# Mutating a helical minibinder against the methyltransferase RsmD

The target is RsmD, a 16S rRNA (guanine(966)-N(2))-methyltransferase from the Terrabacteria group of bacteria.

Target sequence: MRVIAGSARGTKLLYPKGAVIRPTSERVRESLFASLGPDVVGSHFCDLYAGGGSVGIEALSRGAASVVFVERNRKCLKALRHNLTNTGLADRAIVVETDLPGSLAEVWQNSGPFGIIFADPPYSTNATRLLEAAAKLTVHSPDTLFLLQCDRHDAVDVPEFRQVKAQEFGDTVVLWYHRR

The binder is a 70-residue minibinder that meets the target mainly through its second and third helices.

Starting binder sequence: RVTFPEISAEFLRESATADPEEFDEVVRRLSAQHRALWRELEGSGELDPDEYAGAAAFNQLKNAVIRERQ

Structure prediction before any mutation:
Amino acid sequence: MRVIAGSARGTKLLYPKGAVIRPTSERVRESLFASLGPDVVGSHFCDLYAGGGSVGIEALSRGAASVVFVERNRKCLKALRHNLTNTGLADRAIVVETDLPGSLAEVWQNSGPFGIIFADPPYSTNATRLLEAAAKLTVHSPDTLFLLQCDRHDAVDVPEFRQVKAQEFGDTVVLWYHRR
Amino acid sequence: RVTFPEISAEFLRESATADPEEFDEVVRRLSAQHRALWRELEGSGELDPDEYAGAAAFNQLKNAVIRERQ
């Protein structure tokens, strides 16, 4: 896979070797960033469950001021750091090696606030717990976008968040939330 | 027509005296203006470098003010 647009357009991205993860497809990334448009430029972006970093790296390439990547898997981290070096985008990236959702408050305290948060957790129960943890953070604006990639048959319903958009890609969906 | 620097200037002015509920409304309204201006300029062709820089500067300013106010 590769960076789709921006300053690093066309640069190849490595998959995490030997990790059992699904990379965010080029189709998903293209549609997501077309819809994000003006929200990305100059933003502080957070890529939760970052994997090899394809989403956060795309944000950097398209003009995000910074991206915080949160990932704990050693094979994912190796690919992520390699991809940051090869795209030339590492100087605007912070890599945080920690578990989610438990460390979310610490990430916010150290590196937040963020205008855009993207998450692709491996299981729907992690998605619900992540939004519940985010709801407890006091550092939000009503304009902050929480973006969640999940299976379209999964139910993710946290009272503190209002779904404002859904983008469907077969069985995968990206859900857009604002905090109530 | 409003420009991105004018949106940023209004954001600074209104946020300086806003209580928390007023601030939330300032953020919503000026973010909507920012997105609308971007769509208008994009629809008419493309944003020039100064327009891109102004759009980016608003998002950076918004985040900085939110951070400062907590």
């Amino acid at each position: 896979m590769r960076v789709i647009a921006g300053s690093a357009r066309g640069t190849k991205l490595l998959y995490p070797k030997g990790a059992v993860i699904r990379p965010t497809s080029e189709r998903v990334r293209e549609s997501l960033f077309a819809s994000l448009g003006p929200d990305v430029v100059g933003s502080h972006f957070c890529d939760l469950y970052a994997g090899g970093g394809s989403v956060g790296i795309e944000a950097l390439s398209r003009g995000a001021a910074s991206v915080v990547f949160v990932e704990r898997n050693r094979k994912c981290l190796k690919a992520l750091r390699h991809n940051l070096t090869n795209t030339g985008l590492a100087d605007r990236a912070i890599v945080v090696e920690t578990d989610l959702p438990g460390s979310l408050a610490e990430v916010w305290q150290n590196s937040g606030p963020f205008g855009i948060i993207f998450a692709d957790p491996p299981y729907s129960t992690n998605a619900t717990r992540l939004l519940e943890a985010a709801a407890k953070l006091t550092v939000h604006s009503p304009d902050t976008l929480f973006l969640l990639q999940c299976d379209r048959h999964d139910a993710v319903d946290v009272p503190e968040f209002r779904q404002v958009k859904a983008q469907e890609f077969g069985d995968t969906v990206v859900l857009w939330y604002h905090r109530r | 027509r409003v420009t991105f620097p004018e949106i940023s200037a209004e954001f600074l002015r209104e946020s300086a005296t806003a209580d928390p509920e007023e601030f939330d409304e300032v953020v919503r309204r000026l973010s909507a203006q920012h997105r609308a201006l971007w769509r208008e300029l994009e629809g008419s062709g493309e944003l020039d470098p100064d327009e891109y820089a102004g759009a980016a500067a608003f998002n950076q300013l918004k985040n900085a003010v939110i951070r400062e106010r907590q």

The site on the target takes in a helix bearing Pro38 and Asp39, the following loop through Val41 and Gly42, loops around Pro113 and Pro142, and the end of the chain at Arg180. Every structure described here is a model, and every gain or loss is a computed estimate, not a measurement.

Each step mutates the binder and compares it with the parent sequence, meaning the best design up to that point.

## Step 1: Arg35 to Lys and Lys62 to Arg

The binder's Arg35, in helix 2, rests on the target's Pro38 and forms a salt bridge with Asp39. Its Lys62, in helix 3, pairs with the target's Asp143. What happens if the two trade side chains?

Result: The variant underperforms in silico. The pose shifts: Lys35 stays on the target's Pro38 and hydrogen-bonds to the Ser35 backbone, while the binder's Arg62 takes over the target's Asp39. The binder's Ile66 and Gln70 find new contacts, but its Asp24, Val27 and Arg28 leave the target's Pro142. Keeping the charges apparently does not preserve the geometry.

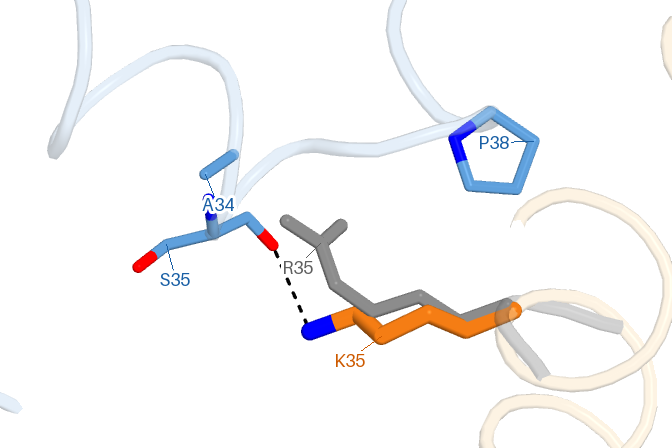
Arg35 to Lys near the target's Ala34, Ser35 and Pro38, with the old binder laid onto the new pose; the old side chain is gray, the new one orange and the target's residues blue. The close-ups each come from a single predicted structure, whose polar contacts are dashed; the description keeps to bonds found in a majority of the models.

## Step 2: Lys62 to Arg

The binder's Lys62 offers a compact ammonium group to the target's Asp143. How does arginine fare there as the only mutation?

Result: The predicted effect is strongly negative, more so than with Lys35 alongside it. The binder cannot be placed reliably, so its contacts are unknown. The longer, flatter end of arginine may not fit where lysine does.

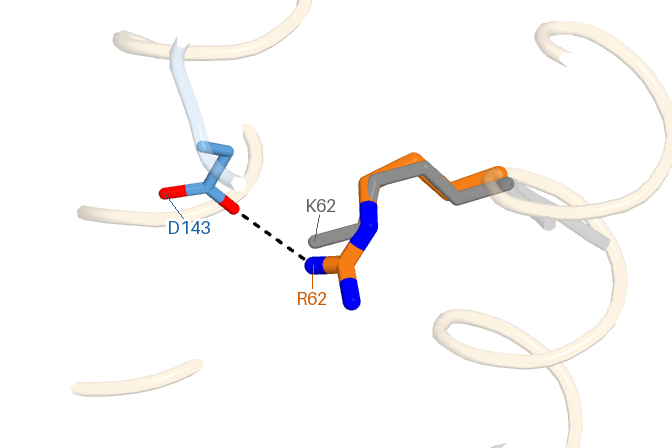
Lys62 to Arg, shown with the target's Asp143.

## Step 3: Ala56 to Asn and Asn59 to Gln

In binder helix 3, Ala56 sits against the target's Val41. Asn59 hydrogen-bonds to the backbone of the target's Pro38 and Val41 and touches Gly42. What do larger side chains do at both positions?

Result: The pair is predicted to be highly deleterious, and no trustworthy pose emerges. Crowding against the target's loop is plausible, but the two mutations cannot be judged separately.

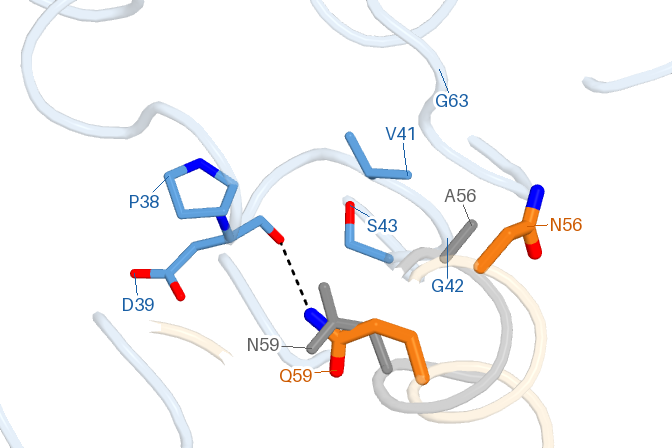
Asn59 to Gln and Ala56 to Asn, with the target's Pro38, Asp39, Val41, Gly42, Ser43 and Gly63.

## Step 4: Trp38 to Phe

Trp38, in binder helix 2, covers the target's Gly37, Pro38 and Val41. How does a smaller aromatic ring compare?

Result: Phenylalanine is predicted to be harmful. It keeps the target's Pro38 and Val41 but misses Gly37, while the binder's Arg39 gains a hydrogen bond to the target's Ala34 backbone. The broader indole probably covers this patch better.

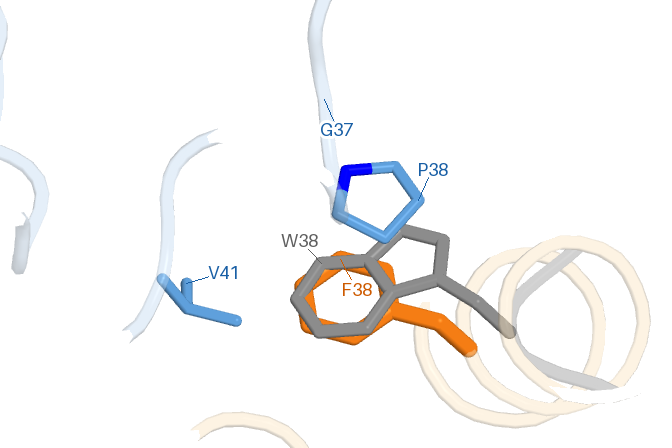
Trp38 to Phe beside the target's Gly37, Pro38 and Val41.

## Step 5: Ala56 to Leu

The binder's Ala56 meets the target's Val41 with just a methyl group. What follows from giving it more hydrophobic surface?

Result: Leucine is predicted to be severely damaging, and the model settles on no dependable arrangement. Since a nonpolar residue should otherwise suit a valine, size is the likely difficulty.

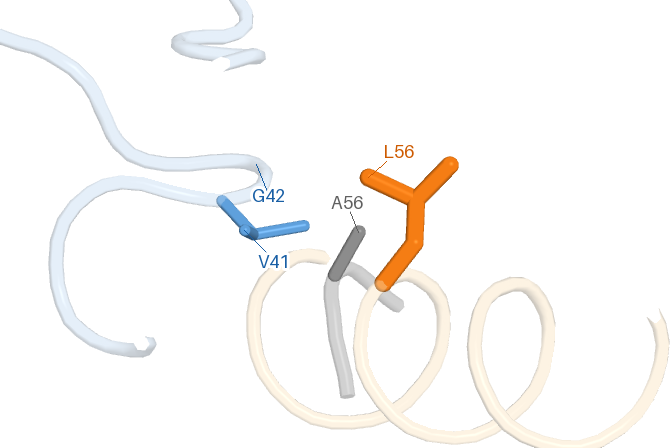
Ala56 to Leu, with the target's Val41 and Gly42.

## Step 6: Gln60 to Arg and Arg67 to Met

In binder helix 3, Gln60 touches the target's Gly42 and Ala65. Arg67 lies on the target's Pro113 and hydrogen-bonds to the Gly112 backbone. What is the effect of moving the positive charge two turns along the helix?

Result: This variant underperforms badly in silico. Arg60 keeps only the target's Gly42, and Met67 keeps Pro113 without the hydrogen bond. The binder's Asn63 gains a bond to the target's Gly42 backbone. Either the new charge at 60 or the loss of a polar group at 67 could be responsible.

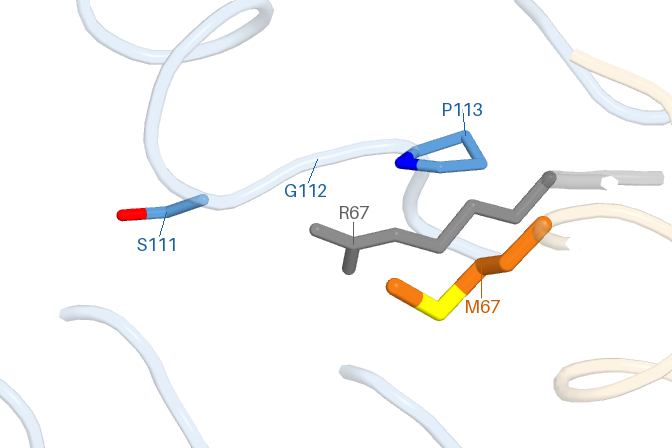
Arg67 to Met near the target's Ser111, Gly112 and Pro113.

## Step 7: Asn59 to Ala

The amide of the binder's Asn59 bonds to the target's backbone at Pro38 and Val41. How does the design fare with a methyl group instead?

Result: The predicted effect is sharply negative. Ala59 still touches the target's Gly42, but the hydrogen bonds vanish, and added contact between the binder's Arg35 and the target's Asp39 does not compensate. Backbone groups covered by a binder generally need polar partners, which alanine's side chain cannot supply.

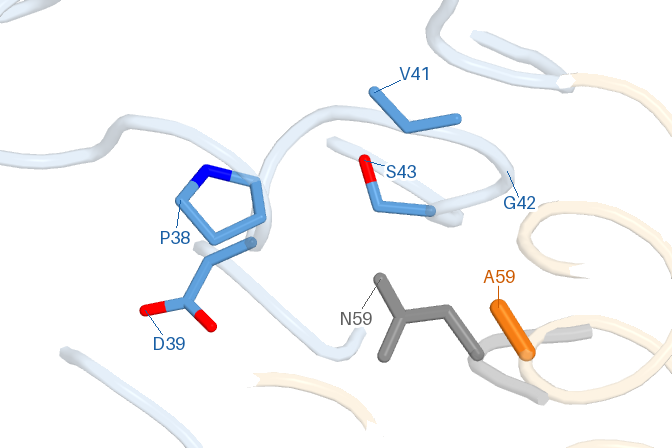
Asn59 to Ala, with the target's Pro38, Asp39, Val41, Gly42 and Ser43.

## Step 8: Tyr52 to Ser

Tyr52, in binder helix 3, leans on the target's Val41. What happens with a much smaller hydroxyl-bearing residue?

Result: Serine is predicted to be very harmful. It makes no lasting contact with the target, and the binder's Gln60 slips off the target's Ala65, although the binder's Arg39 reaches the target's Ala34 backbone. The ring probably helps Trp38 and Ala56 enclose the target's valine.

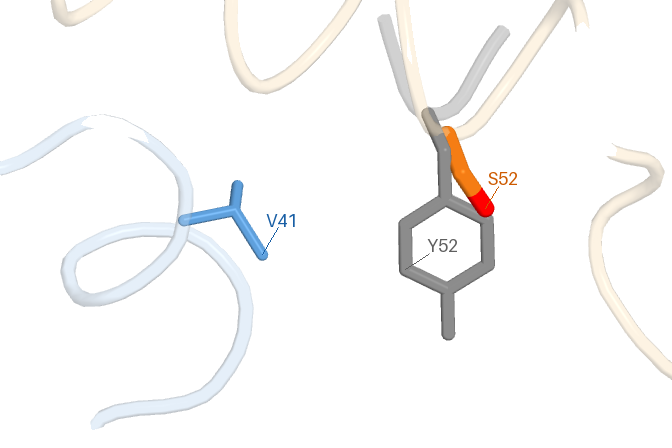
Tyr52 to Ser beside the target's Val41.

## Step 9: Arg35 to Gln and Tyr52 to His

The binder's Arg35 engages the target's Pro38 and Asp39, and its Tyr52 covers the target's Val41. How do a neutral amide and a smaller ring perform?

Result: Together they are predicted to be strongly deleterious. Gln35 stays on the target's Pro38 without the salt bridge, and His52 still reaches Val41. As in step 8, the binder's Arg39 gains the target's Ala34 backbone and its Gln60 loses the target's Ala65. The missing charge and the more polar ring may both contribute.

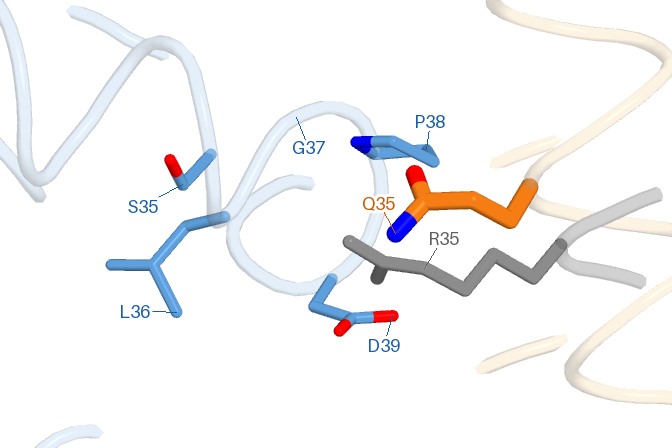
Arg35 to Gln, with the target's Ser35, Leu36, Gly37, Pro38 and Asp39.

## Step 10: Asn59 to Thr and Gln70 to Arg

The binder's Asn59 bonds to the target's Pro38 and Val41 backbone, while its terminal Gln70 only grazes the target's Val139. What comes of a hydroxyl at one position and a positive charge at the other?

Result: The variant falls far behind the parent sequence in silico. Thr59 touches the target's Val41, Gly42 and Ser43, keeping the Val41 hydrogen bond but not the one to Pro38. Arg70 meets the target's His140, and the binder's Gln60 loses the target's Ala65. Threonine may be an incomplete substitute for the amide, though Arg70 could share the blame.

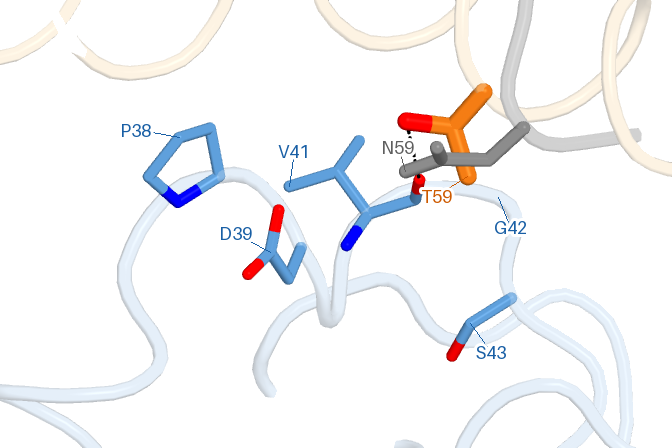
Asn59 to Thr, with the target's Pro38, Asp39, Val41, Gly42 and Ser43.

## Step 11: Ala56 to Phe

The binder's Ala56 touches only the target's Val41. How does a flat aromatic ring behave here?

Result: Phenylalanine is predicted to be highly damaging. It reaches the target's Val41, Gly42 and Ala65, but the binder's Gln60 loses the latter two, and its Arg28 loses the target's Pro142. As with leucine, bulk seems to disturb a close fit. A residue can gain contacts at its neighbors' expense.

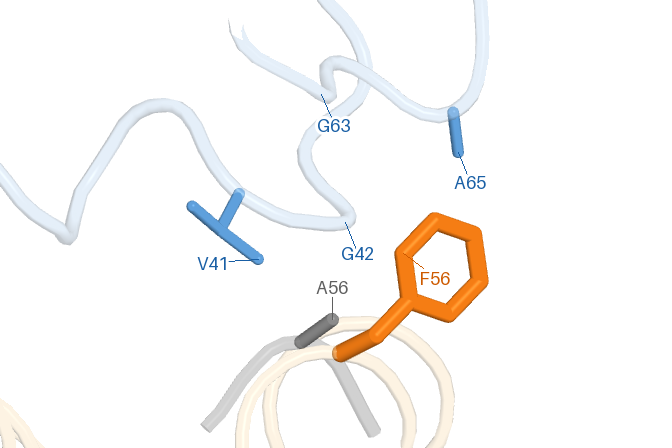
Ala56 to Phe, with the target's Val41, Gly42, Gly63 and Ala65.

## Step 12: Lys62 to Gln

The binder's Lys62 forms a salt bridge with the target's Asp143. What does a polar but uncharged side chain do?

Result: The predicted effect is heavily negative, and the binder's position becomes uncertain. Taken with the arginine variants, this suggests that both the charge and the shape of lysine matter.

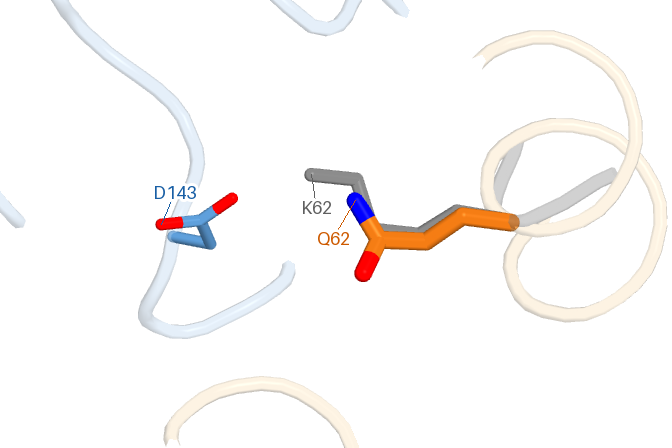
Lys62 to Gln near the target's Asp143, with the variant laid onto the earlier design's pose.

## Step 13: Asp24 to Arg

Asp24, in binder helix 2, rests against the target's Pro142. What happens when its charge is reversed?

Result: The mutation is predicted to be beneficial, and this variant becomes the parent sequence. Arg24 keeps the target's Pro142 and hydrogen-bonds to the backbone of Arg180. The binder's Arg28 gives up lying on the target's Pro142 and bonds to the Arg179 backbone, and its Gln70 bonds to the target's Trp108. A long hydrogen-bond donor probably suits the target's chain end better than a short carboxylate.

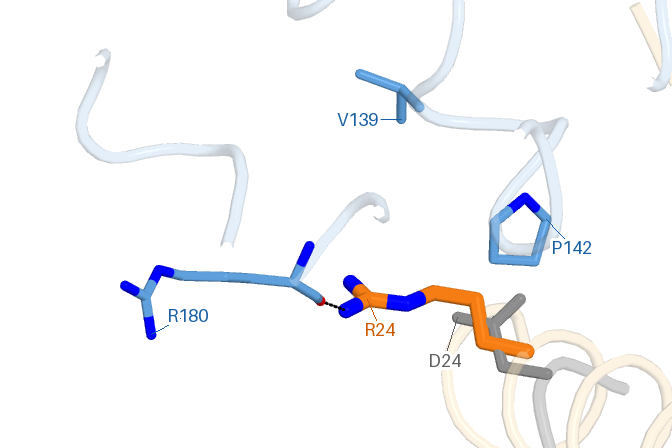
Asp24 to Arg, with the target's Val139, Pro142 and Arg180.

## Step 14: Arg24 to Lys and Ala55 to Glu

The binder's Arg24 now contacts the target's Pro142 and Arg180, while Ala55, in helix 3, just brushes the target's Val41. How do lysine and glutamate fare in their places?

Result: The combination underperforms by a wide margin in silico, with no credible pose. A carboxylate near the target's nonpolar Val41 may be costly, or lysine may replace arginine poorly. This step cannot tell which.

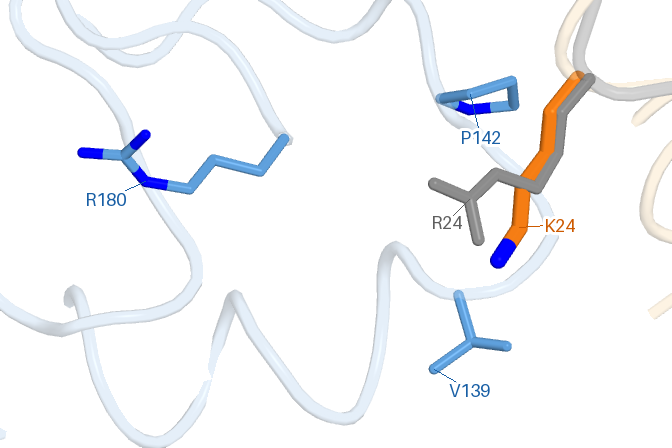
Arg24 to Lys near the target's Val139, Pro142 and Arg180, with the variant laid onto the earlier design's pose.

## Step 15: Val27 to Ala and Gln60 to Met

Val27, in binder helix 2, contacts the target's Pro142 and Asp143. The binder's Gln60 contacts the target's Gly42 and Ala65. What is the effect of trimming one and making the other nonpolar?

Result: The variant outperforms the parent sequence in silico and replaces it. Ala27 only skims its former partners, and Met60 keeps just the target's Gly42. However, the binder's Phe23 now meets the target's Pro142, and its Arg28 meets the target's His178. A smaller residue may let helix 2 settle, and methionine may be easier to bury than an amide, but neither mutation is tested alone.

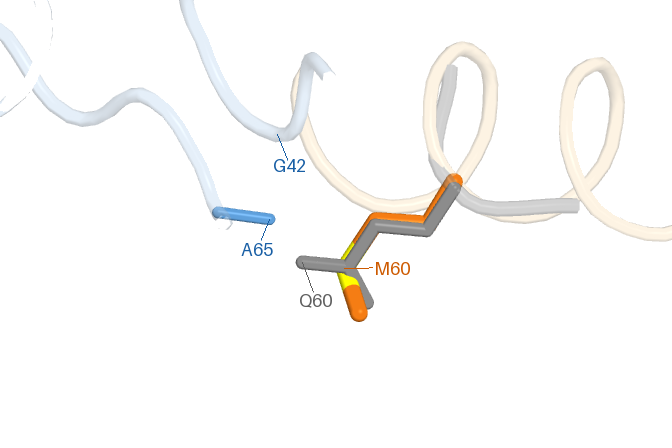
Gln60 to Met, with the target's Gly42 and Ala65.

## Step 16: Arg28 to Ala and Gln70 to Glu

The binder's Arg28 bonds to the backbone of the target's Pro142 and Arg179 and lies against His178. Its Gln70 bonds to the target's Trp108 and touches Pro113. What happens with a short side chain at 28 and an acid at 70?

Result: These mutations are predicted to be very damaging. Ala28 hardly reaches the target's Pro142, and Glu70 touches Pro113 and His140 without bonding to Trp108. The binder's Trp38 regains the target's Gly37, but its Phe23 leaves the target's Pro142, and its Asn59 and Asn63 lose bonds to the target's Asp39 and Pro113 backbone, respectively. The lost hydrogen bonds are a likely cause, though neither mutation can be singled out.

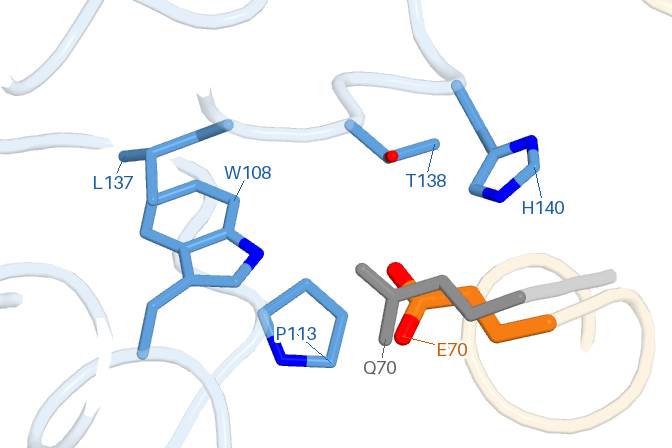
Gln70 to Glu, with the target's Trp108, Pro113, Leu137, Thr138 and His140.

## The final design

The best design comes from step 15 and carries Asp24 to Arg, Val27 to Ala and Gln60 to Met. It far outperforms the starting binder in silico, and its interface is predicted with confidence.

Final binder sequence: RVTFPEISAEFLRESATADPEEFREVARRLSAQHRALWRELEGSGELDPDEYAGAAAFNMLKNAVIRERQ

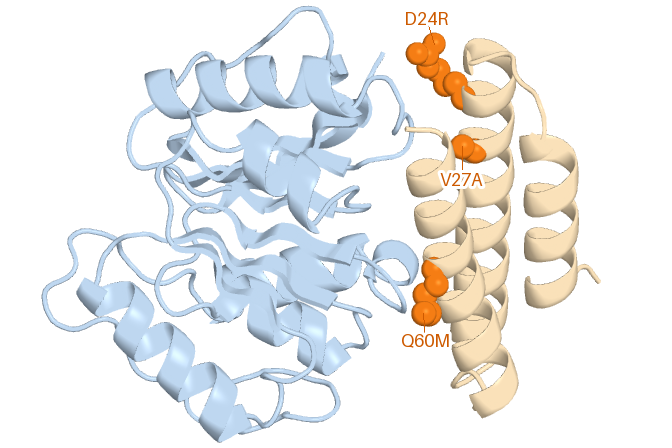
The whole final complex, with the target pale blue, the binder pale orange and the side chains that differ from the start as orange spheres.

## What this target wants from a binder

Around the target's Pro38 and Val41, the predictions favor large aromatics at binder positions 38 and 52, tryptophan and tyrosine, with a small alanine at 56. They also favor asparagine at 59, whose amide bonds to the target's backbone.

For the target's Asp143, they favor lysine at binder position 62. The best design also retains Ser31 bonded to that aspartate and Arg35 paired with the target's Asp39, although neither is tested alone.

Near the target's Pro142 and chain end, the predictions prefer arginine to aspartate at binder position 24. Its bond to the target's Arg180 is absent from the final model, where the binder's Arg28 supplies the backbone bonds. Ala27 and Met60 are favored as a pair, and support for keeping Arg28, Arg67 and Gln70 likewise comes only from paired mutations.

The predictions argue against bulk at 56, smaller side chains at 38 or 52, loss of the amide at 59, and even the seemingly conservative exchange of lysine for arginine at 62.